User: What surface does this minibinder cover on its target, a response regulatory domain-containing protein from Burkholderia sp. Leaf177?

Target: MCYSLEIGLIVQLCRSCTAARLRTLIPVFEKMSKRLPHDDQTEFSVWNKKRSVQPGIQRKVLVAHTDRSIGESIVLMLGLRGNSSMYAPDLESLHLQLDFWDPAVVFIDTRLEDKTDYAFMLAMKSDPLHSARLWIAMSDIAKEESAETLRNMGFDGLCRRPCPVWKLYEILNEFYLPITRQHDPDQDK

Starting binder: MSEVERLIERIARKNGISLREARAIYSFIKGFPSAGDPEKLLEDLEEVAEKFNLTFEEIKQLIDLV

Computed backbone of the complex, before any changes:
Amino acid sequence: MCYSLEIGLIVQLCRSCTAARLRTLIPVFEKMSKRLPHDDQTEFSVWNKKRSVQPGIQRKVLVAHTDRSIGESIVLMLGLRGNSSMYAPDLESLHLQLDFWDPAVVFIDTRLEDKTDYAFMLAMKSDPLHSARLWIAMSDIAKEESAETLRNMGFDGLCRRPCPVWKLYEILNEFYLPITRQHDPDQDK
Amino acid sequence: MSEVERLIERIARKNGISLREARAIYSFIKGFPSAGDPEKLLEDLEEVAEKFNLTFEEIKQLIDLV
């Protein structure tokens, strides 16, 4: 048991011990990998670089996904990084949460629109209340879900399914960029 | 009941977490083949282990069933 006089130090020491023991799994993870380098597809892209306008606001993130196990896994992992996250299994639940919970960021599985030909996203695009949110498609690689198509439907970016949770963290961290990080990366150019 | 479901139930009971949470943890680990970055996986796995008080053996057992 790692112990010190400061609670913060105790937590950090315990994380270091856990990290060291878990690091022995790196060769296992490398063998498990199924990402193929011949695929030139962009794993994620954010073309509308919106930013949270209110510092210190609760990071409300809605995850709409057809697969409950995957959606709840994402919500759990986002919660570990300080996001207030909720899962929505369908467009009706998603719409209710927009009204009653008011999330600033929505990750949406594009399969939820399979039968409606993006009617939901087109409605969101046309409404200033909803178009102010960050809309990220969790998309298929298929030609019908090209970045151009998703941009035209009103999405601000995409992450190709299966979406690695750490990519979702990067999208969120850019949107909620704290003062200590200083900038939107576009401003640095 | 499948072997993975039995393991999930055992981990949930032992660590005092809900079945919903334990299933979410397994689903997270099940995504490792597609994640592509072992160092990022370790960072996330550390957070999961700390939050839910999982042992190295429990994590290894979940990985072995993927």

Advisor: It covers a largely hydrophobic, helical surface that includes the target's Leu22, Phe29, Leu76, Met77 and Trp166, with arginines around the edge. All structures and binding outcomes here are computed predictions, not laboratory measurements.

User: Each variant changes the binder, starting from the best design so far. What happens to binding with serine 27 to aspartate, leucine 42 to phenylalanine and isoleucine 59 to valine? Ser27 hydrogen-bonds to target Ser69, Leu42 touches target Leu22, Arg23, Ile26 and Phe29, and Ile59 also meets Leu22.

Advisor: Predicted binding gets far weaker, with no reliable pose. A ring may crowd position 42, but any of the three could be responsible.

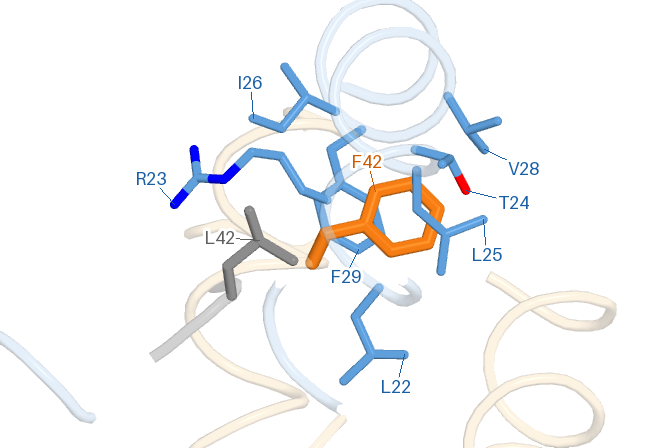
Leucine 42 to phenylalanine, overlaid on the earlier pose near Leu22, Ile26 and Phe29, with the old side chain gray, the new orange and target residues blue. These views use one predicted model apiece and draw its polar contacts as dashes; the text counts only contacts that most of the models share.

User: Do glutamate 46 to glutamine and isoleucine 59 to glycine make a stronger binder or a weaker one? They currently touch target Ala19 and Leu22, respectively.

Advisor: A much weaker one, by prediction, and its placement is uncertain. Both variants that shrink Ile59 fare badly, so its bulk may matter.

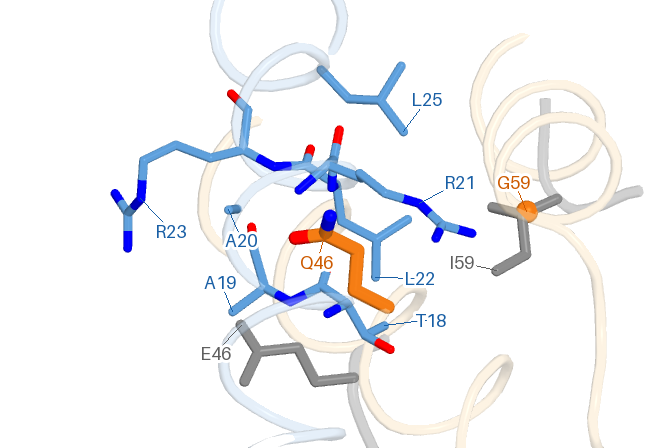
Glutamate 46 to glutamine and isoleucine 59 to glycine, overlaid on the earlier pose near target Ala19 and Leu22.

User: Do glutamate 21 to leucine and phenylalanine 52 to tyrosine tighten or loosen the modelled complex? Glu21 grazes target Leu76, and Phe52 rests on it.

Advisor: They loosen it greatly, leaving no dependable pose. A hydroxyl may suit that greasy spot poorly, though this is conjecture.

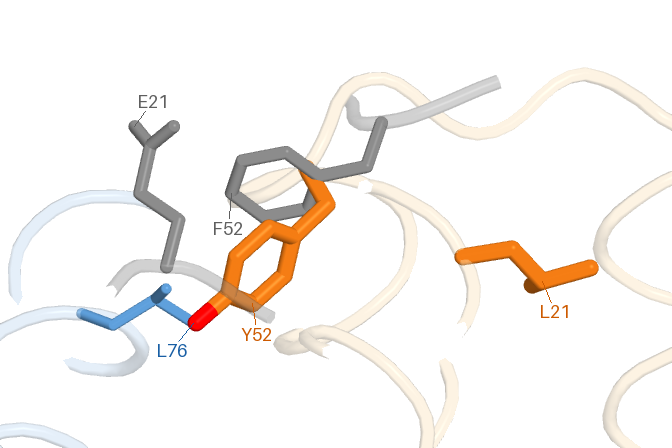
Phenylalanine 52 to tyrosine and glutamate 21 to leucine, overlaid on the earlier pose by target Leu76.

User: Which way does affinity move with serine 34 to asparagine and lysine 51 to arginine? Ser34 touches target Pro162 and makes a backbone hydrogen bond to target Arg35; Lys51 lies against target Leu80.

Advisor: Upward in the prediction, so both changes carry forward. The contacts stay the same and don't explain the gain.

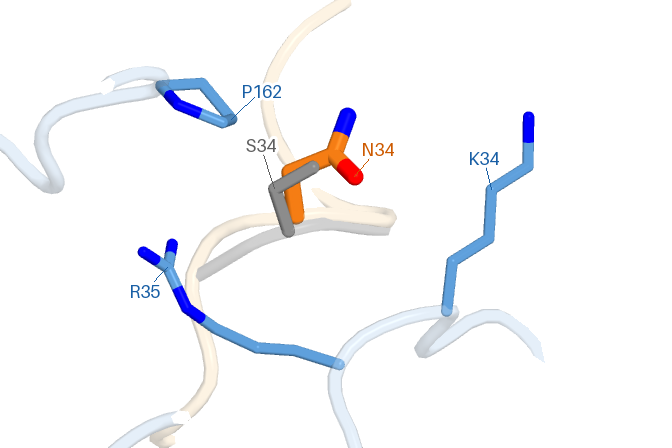
Serine 34 to asparagine, beside target Arg35 and Pro162.

User: I only have budget for improvements. Do phenylalanine 28 to methionine and glutamate 50 to phenylalanine qualify? Phe28 contacts target Ser73 and Met77, and Glu50 forms a salt bridge with target Arg15.

Advisor: They don't; predicted binding falls sharply. Met28 keeps Met77 but loses the backbone hydrogen bond to Ser73, while Phe50 touches Arg15 without pairing charges. Either loss could matter.

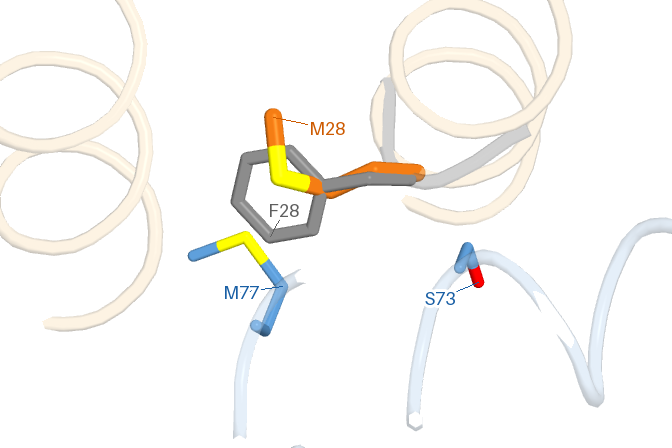
Phenylalanine 28 to methionine, with target Ser73 and Met77.

User: What happens with glycine 36 to serine and arginine 51 to glycine? Gly36 brushes target Arg35, and Arg51 leans on target Leu80.

Advisor: Modelled binding gets much weaker. Ser36 settles against Arg35, but Gly51 hardly reaches Leu80. Glycine probably costs both packing and helix stability.

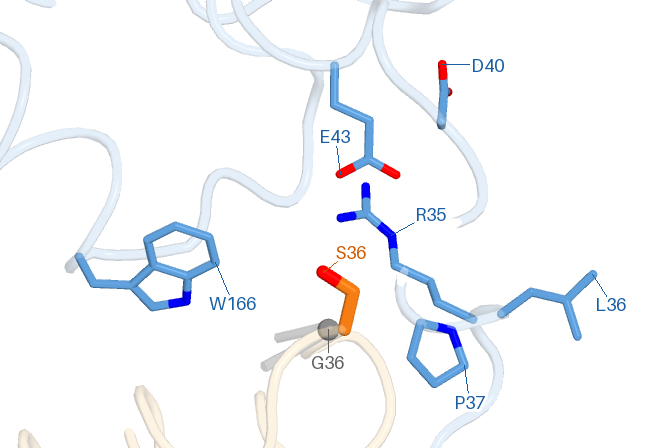
Glycine 36 to serine, near target Arg35 and Trp166.

User: Stronger or weaker with lysine 40 to valine and glutamate 46 to aspartate? Lys40 lies on target Trp166, while Glu46 now only skims target Ala19, Leu22 and Arg23.

Advisor: Far weaker, as computed. Val40 still touches Trp166 and Asp46 gains a salt bridge to target Arg15, but the binder's Ser27 and Pro33 lose hydrogen bonds. Both new residues are relatively poor helix formers, which may contribute.

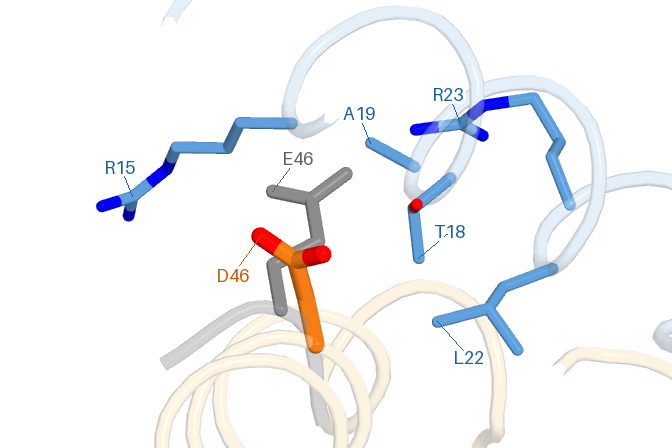
Glutamate 46 to aspartate, near target Arg15 and Ala19.

User: Do aspartate 37 to tryptophan and valine 48 to tyrosine tighten the complex? The originals touch target Trp166 and Met77, respectively.

Advisor: They loosen the modelled complex considerably. Trp37 adds target Asp40, Glu43 and Lys167, and Tyr48 adds target Leu80. However, binder Arg20 loses its salt bridge to target Glu72, and binder Leu41 leaves target Phe29. The bulk seems to shift the binder.

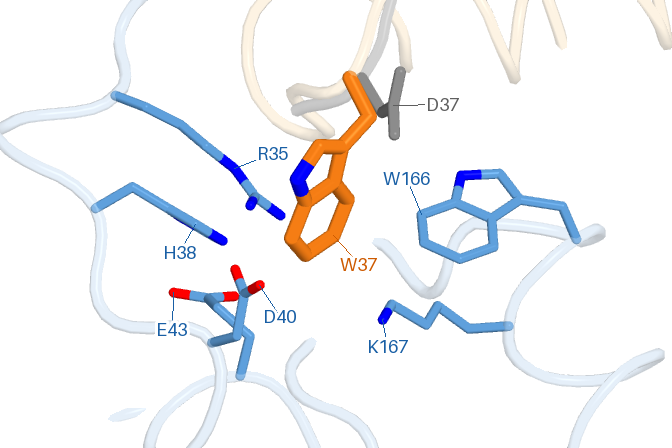
Aspartate 37 to tryptophan, among target Asp40, Glu43, Trp166 and Lys167.

User: Where does affinity go with phenylalanine 28 to leucine and isoleucine 63 to lysine? Phe28 meets target Ser73 and Met77, and Ile63 meets target Met32.

Advisor: Steeply downward in the prediction. Leu28 retains only Met77, and Lys63 lies against target Leu25 and Phe29, probably an awkward place for a charge.

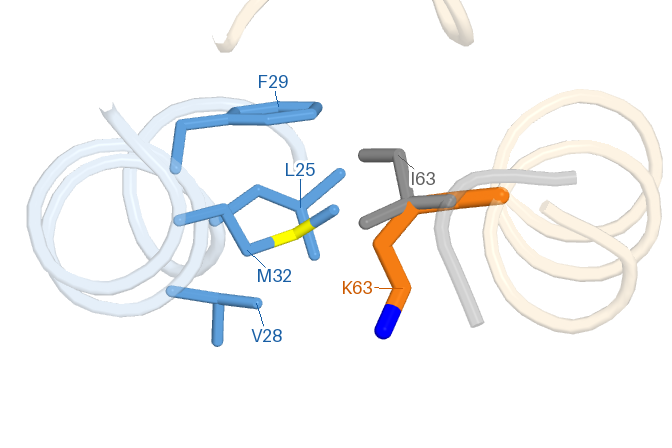
Isoleucine 63 to lysine, near target Leu25, Phe29 and Met32.

User: Do glycine 31 to histidine and alanine 49 to serine fit my budget? Gly31 has no consistent contact, and Ala49 grazes target Leu22.

Advisor: They do; predicted binding goes up, and both are kept. His31 reaches target Ile70, while Ser49 stays marginal. Binder Phe32 moves from target Phe29 to Ile74, Cys163 and Val165. That new packing plausibly helps, though neither change is tested alone.

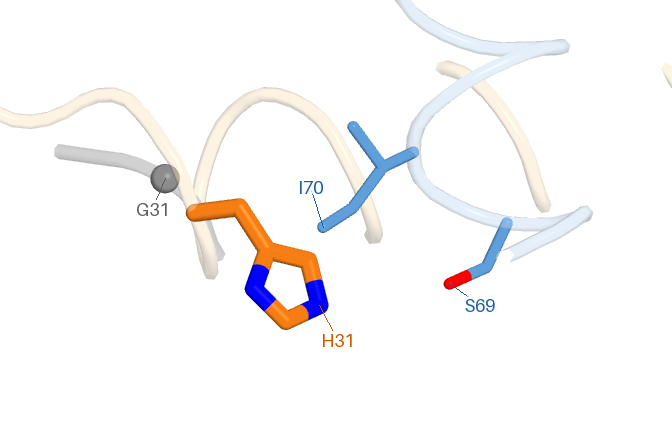
Glycine 31 to histidine, beside target Ser69 and Ile70.

User: What happens with phenylalanine 32 to tyrosine and lysine 60 to arginine? Phe32 occupies that new site, and Lys60 touches target Leu25.

Advisor: Predicted binding is roughly unchanged, so neither is kept. Arg60 holds Leu25, and Tyr32 switches to target Met32. New hydrogen bonds from binder Asn34 to the backbone of target Val165 and Trp166 may offset the lost packing.

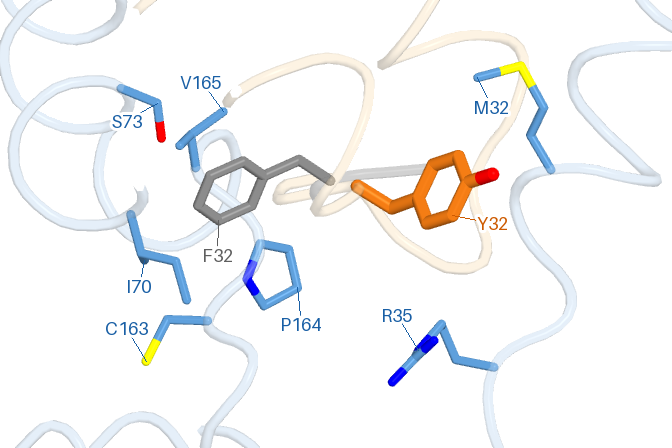
Phenylalanine 32 to tyrosine, with target Met32, Cys163 and Val165.

User: Stronger or weaker with phenylalanine 28 to tryptophan, asparagine 34 to methionine and phenylalanine 56 to glutamine? Phe28 now touches target Met77 and Val165, Asn34 has no stable partner, and Phe56 covers target Arg21, Leu22 and Leu25.

Advisor: Weaker, by prediction. Trp28 loses Val165, Met34 just brushes target Ser33, and Gln56 keeps only Arg21, whose salt bridge to binder Glu57 disappears. Uncovering the two leucines is a likely cost.

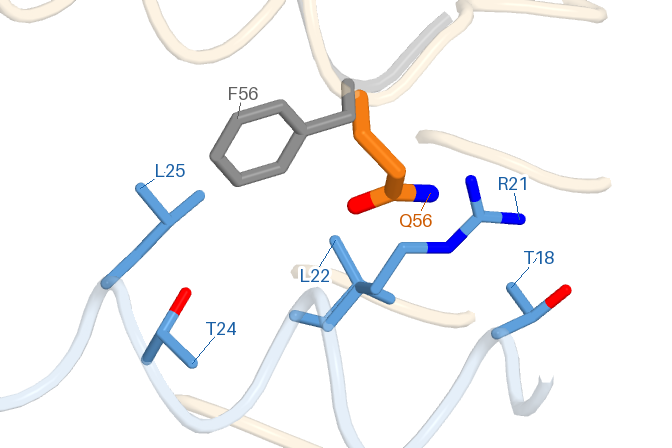
Phenylalanine 56 to glutamine, near target Arg21, Leu22 and Leu25.

User: Do glutamate 46 to aspartate and phenylalanine 52 to leucine tighten or loosen things? Glu46 skims target Ala19 and Leu22, and Phe52 contacts target Leu76 and Leu80.

Advisor: Neither; the modelled complex is about as tight, and the best design so far stands. Leu52 keeps both leucines, suggesting a ring is optional there. Asp46 makes only light contact and is tolerated here, which casts suspicion on Val40 in their earlier pairing.

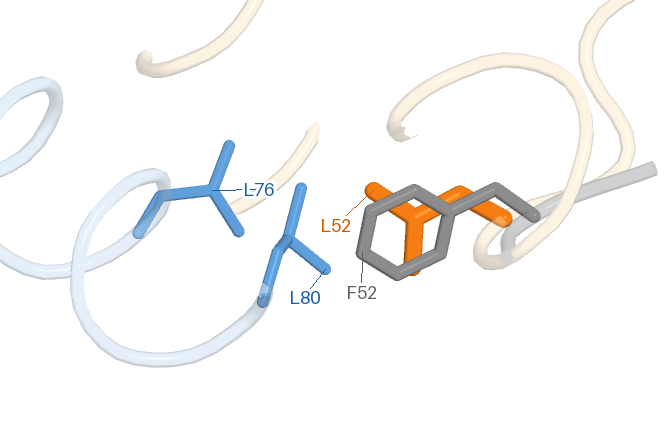
Phenylalanine 52 to leucine, against target Leu76 and Leu80.

User: Which way does affinity move with leucine 45 to phenylalanine and leucine 54 to valine? Leu45 sits on target Phe29, and Leu54 grazes target Thr18.

Advisor: Downward, as computed. Phe45 adds target Leu22, but binder Ile63 loses Phe29, and Val54 has no lasting contact. The larger ring may displace its neighbor.

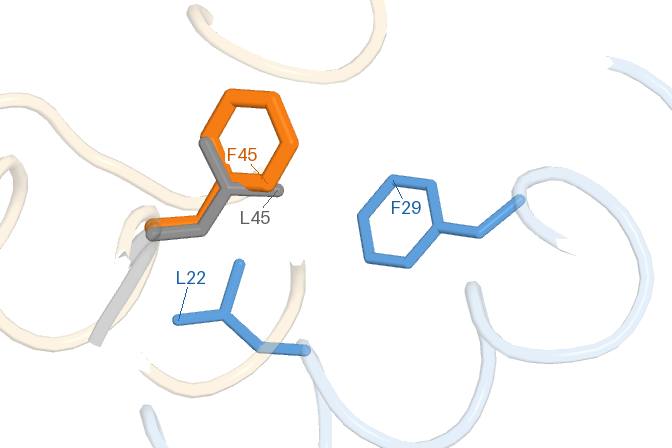
Leucine 45 to phenylalanine, with target Leu22 and Phe29.

User: Do proline 33 to lysine, leucine 41 to phenylalanine and leucine 42 to asparagine qualify as an improvement? Pro33 touches target Met32, Leu41 target Phe29, and Leu42 target Leu22, Arg23 and Ile26.

Advisor: They qualify; predicted binding rises, and all three carry forward. Lys33 only brushes target Ser33, Phe41 keeps Phe29, and Asn42 hydrogen-bonds to Leu22's backbone while still touching Ile26. Binder His31 replaces Ser27 in hydrogen-bonding to target Ser69. Aromatic packing and the new bonds may outweigh a lost salt bridge between binder Glu39 and target Arg23, but the credit can't be divided.

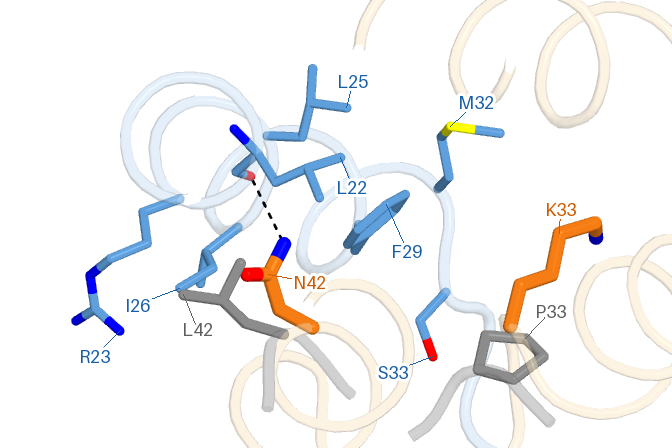
Leucine 42 to asparagine and proline 33 to lysine, with target Leu22, Ile26, Met32 and Ser33.

User: What happens with phenylalanine 32 to histidine and glutamate 47 to proline? Phe32 contacts target Ile74, Cys163, Pro164 and Val165, and Glu47 contacts target Leu80.

Advisor: Predicted binding gets far weaker. His32 keeps only Val165, Pro47 scarcely reaches Leu80, and binder Asp44 loses target Met77 and Tyr169. Proline probably distorts the helix carrying Asp44.

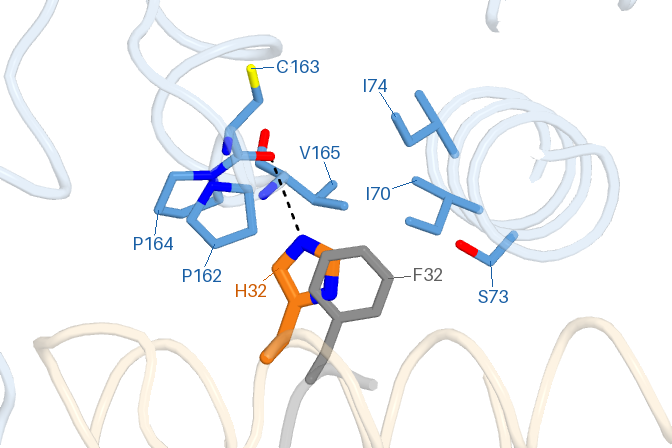
Phenylalanine 32 to histidine, near target Ile74, Cys163, Pro164 and Val165.

User: Stronger or weaker with phenylalanine 28 to glutamate, arginine 51 to glutamate and leucine 54 to phenylalanine? Phe28 touches target Met77 and Val165, Arg51 rests on target Leu80 and hydrogen-bonds to its backbone, and Leu54 skims target Thr18.

Advisor: Much weaker in the prediction, with no trustworthy pose. Plausibly, Glu28 puts charge in a hydrophobic site, and Glu51 cannot donate arginine's hydrogen bond.

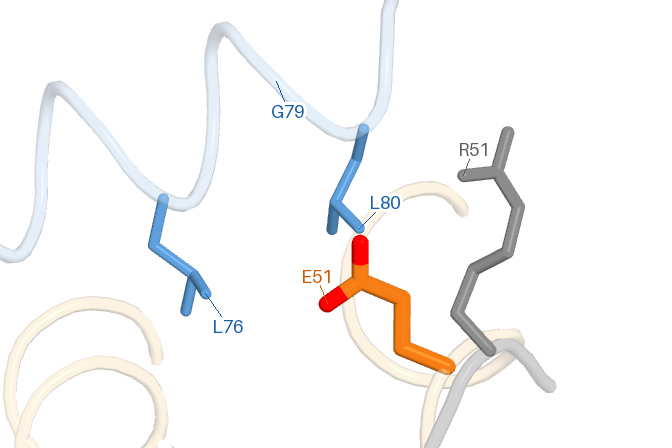
Arginine 51 to glutamate, overlaid on the earlier pose near target Leu76 and Leu80.

User: Which design is best overall, and what does this target want?

Advisor: The best carries His31, Lys33, Asn34, Phe41, Asn42, Ser49 and Arg51. It is predicted to bind far better than the start, with a confidently modelled interface.

Final binder: MSEVERLIERIARKNGISLREARAIYSFIKHFKNAGDPEKFNEDLEEVSERFNLTFEEIKQLIDLV

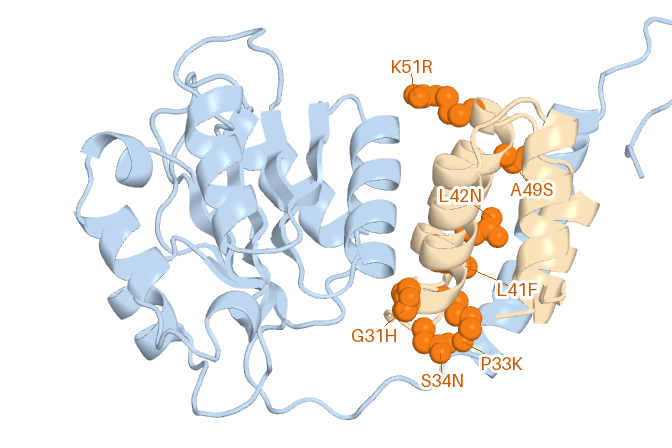
The final complex, with the target pale blue, the binder pale orange and changed side chains as orange spheres.

The predictions favor hydrophobic coverage: binder Phe28 on target Met77 and Val165, Phe32 by target Ile74 and Pro164, Phe41, Leu45 and Ile63 on target Phe29, and Phe56 and Ile59 on target Leu22. Position 52 accepts phenylalanine or leucine against target Leu76 and Leu80.

Around this, they favor hydrogen-bond donors: binder His31, Asn42 and Arg51 reach target Ser69 and the backbones of Leu22 and Leu80. Binder Asp44, never varied, pairs with target Arg81 and Tyr169.

Since changes always come in groups, the warnings are inferences. The predictions disfavor replacing Phe28, shrinking Ile59, adding large rings at 37, 42, 45 or 48, putting charge on the hydrophobic patches, and introducing glycine or proline into the binder's helices.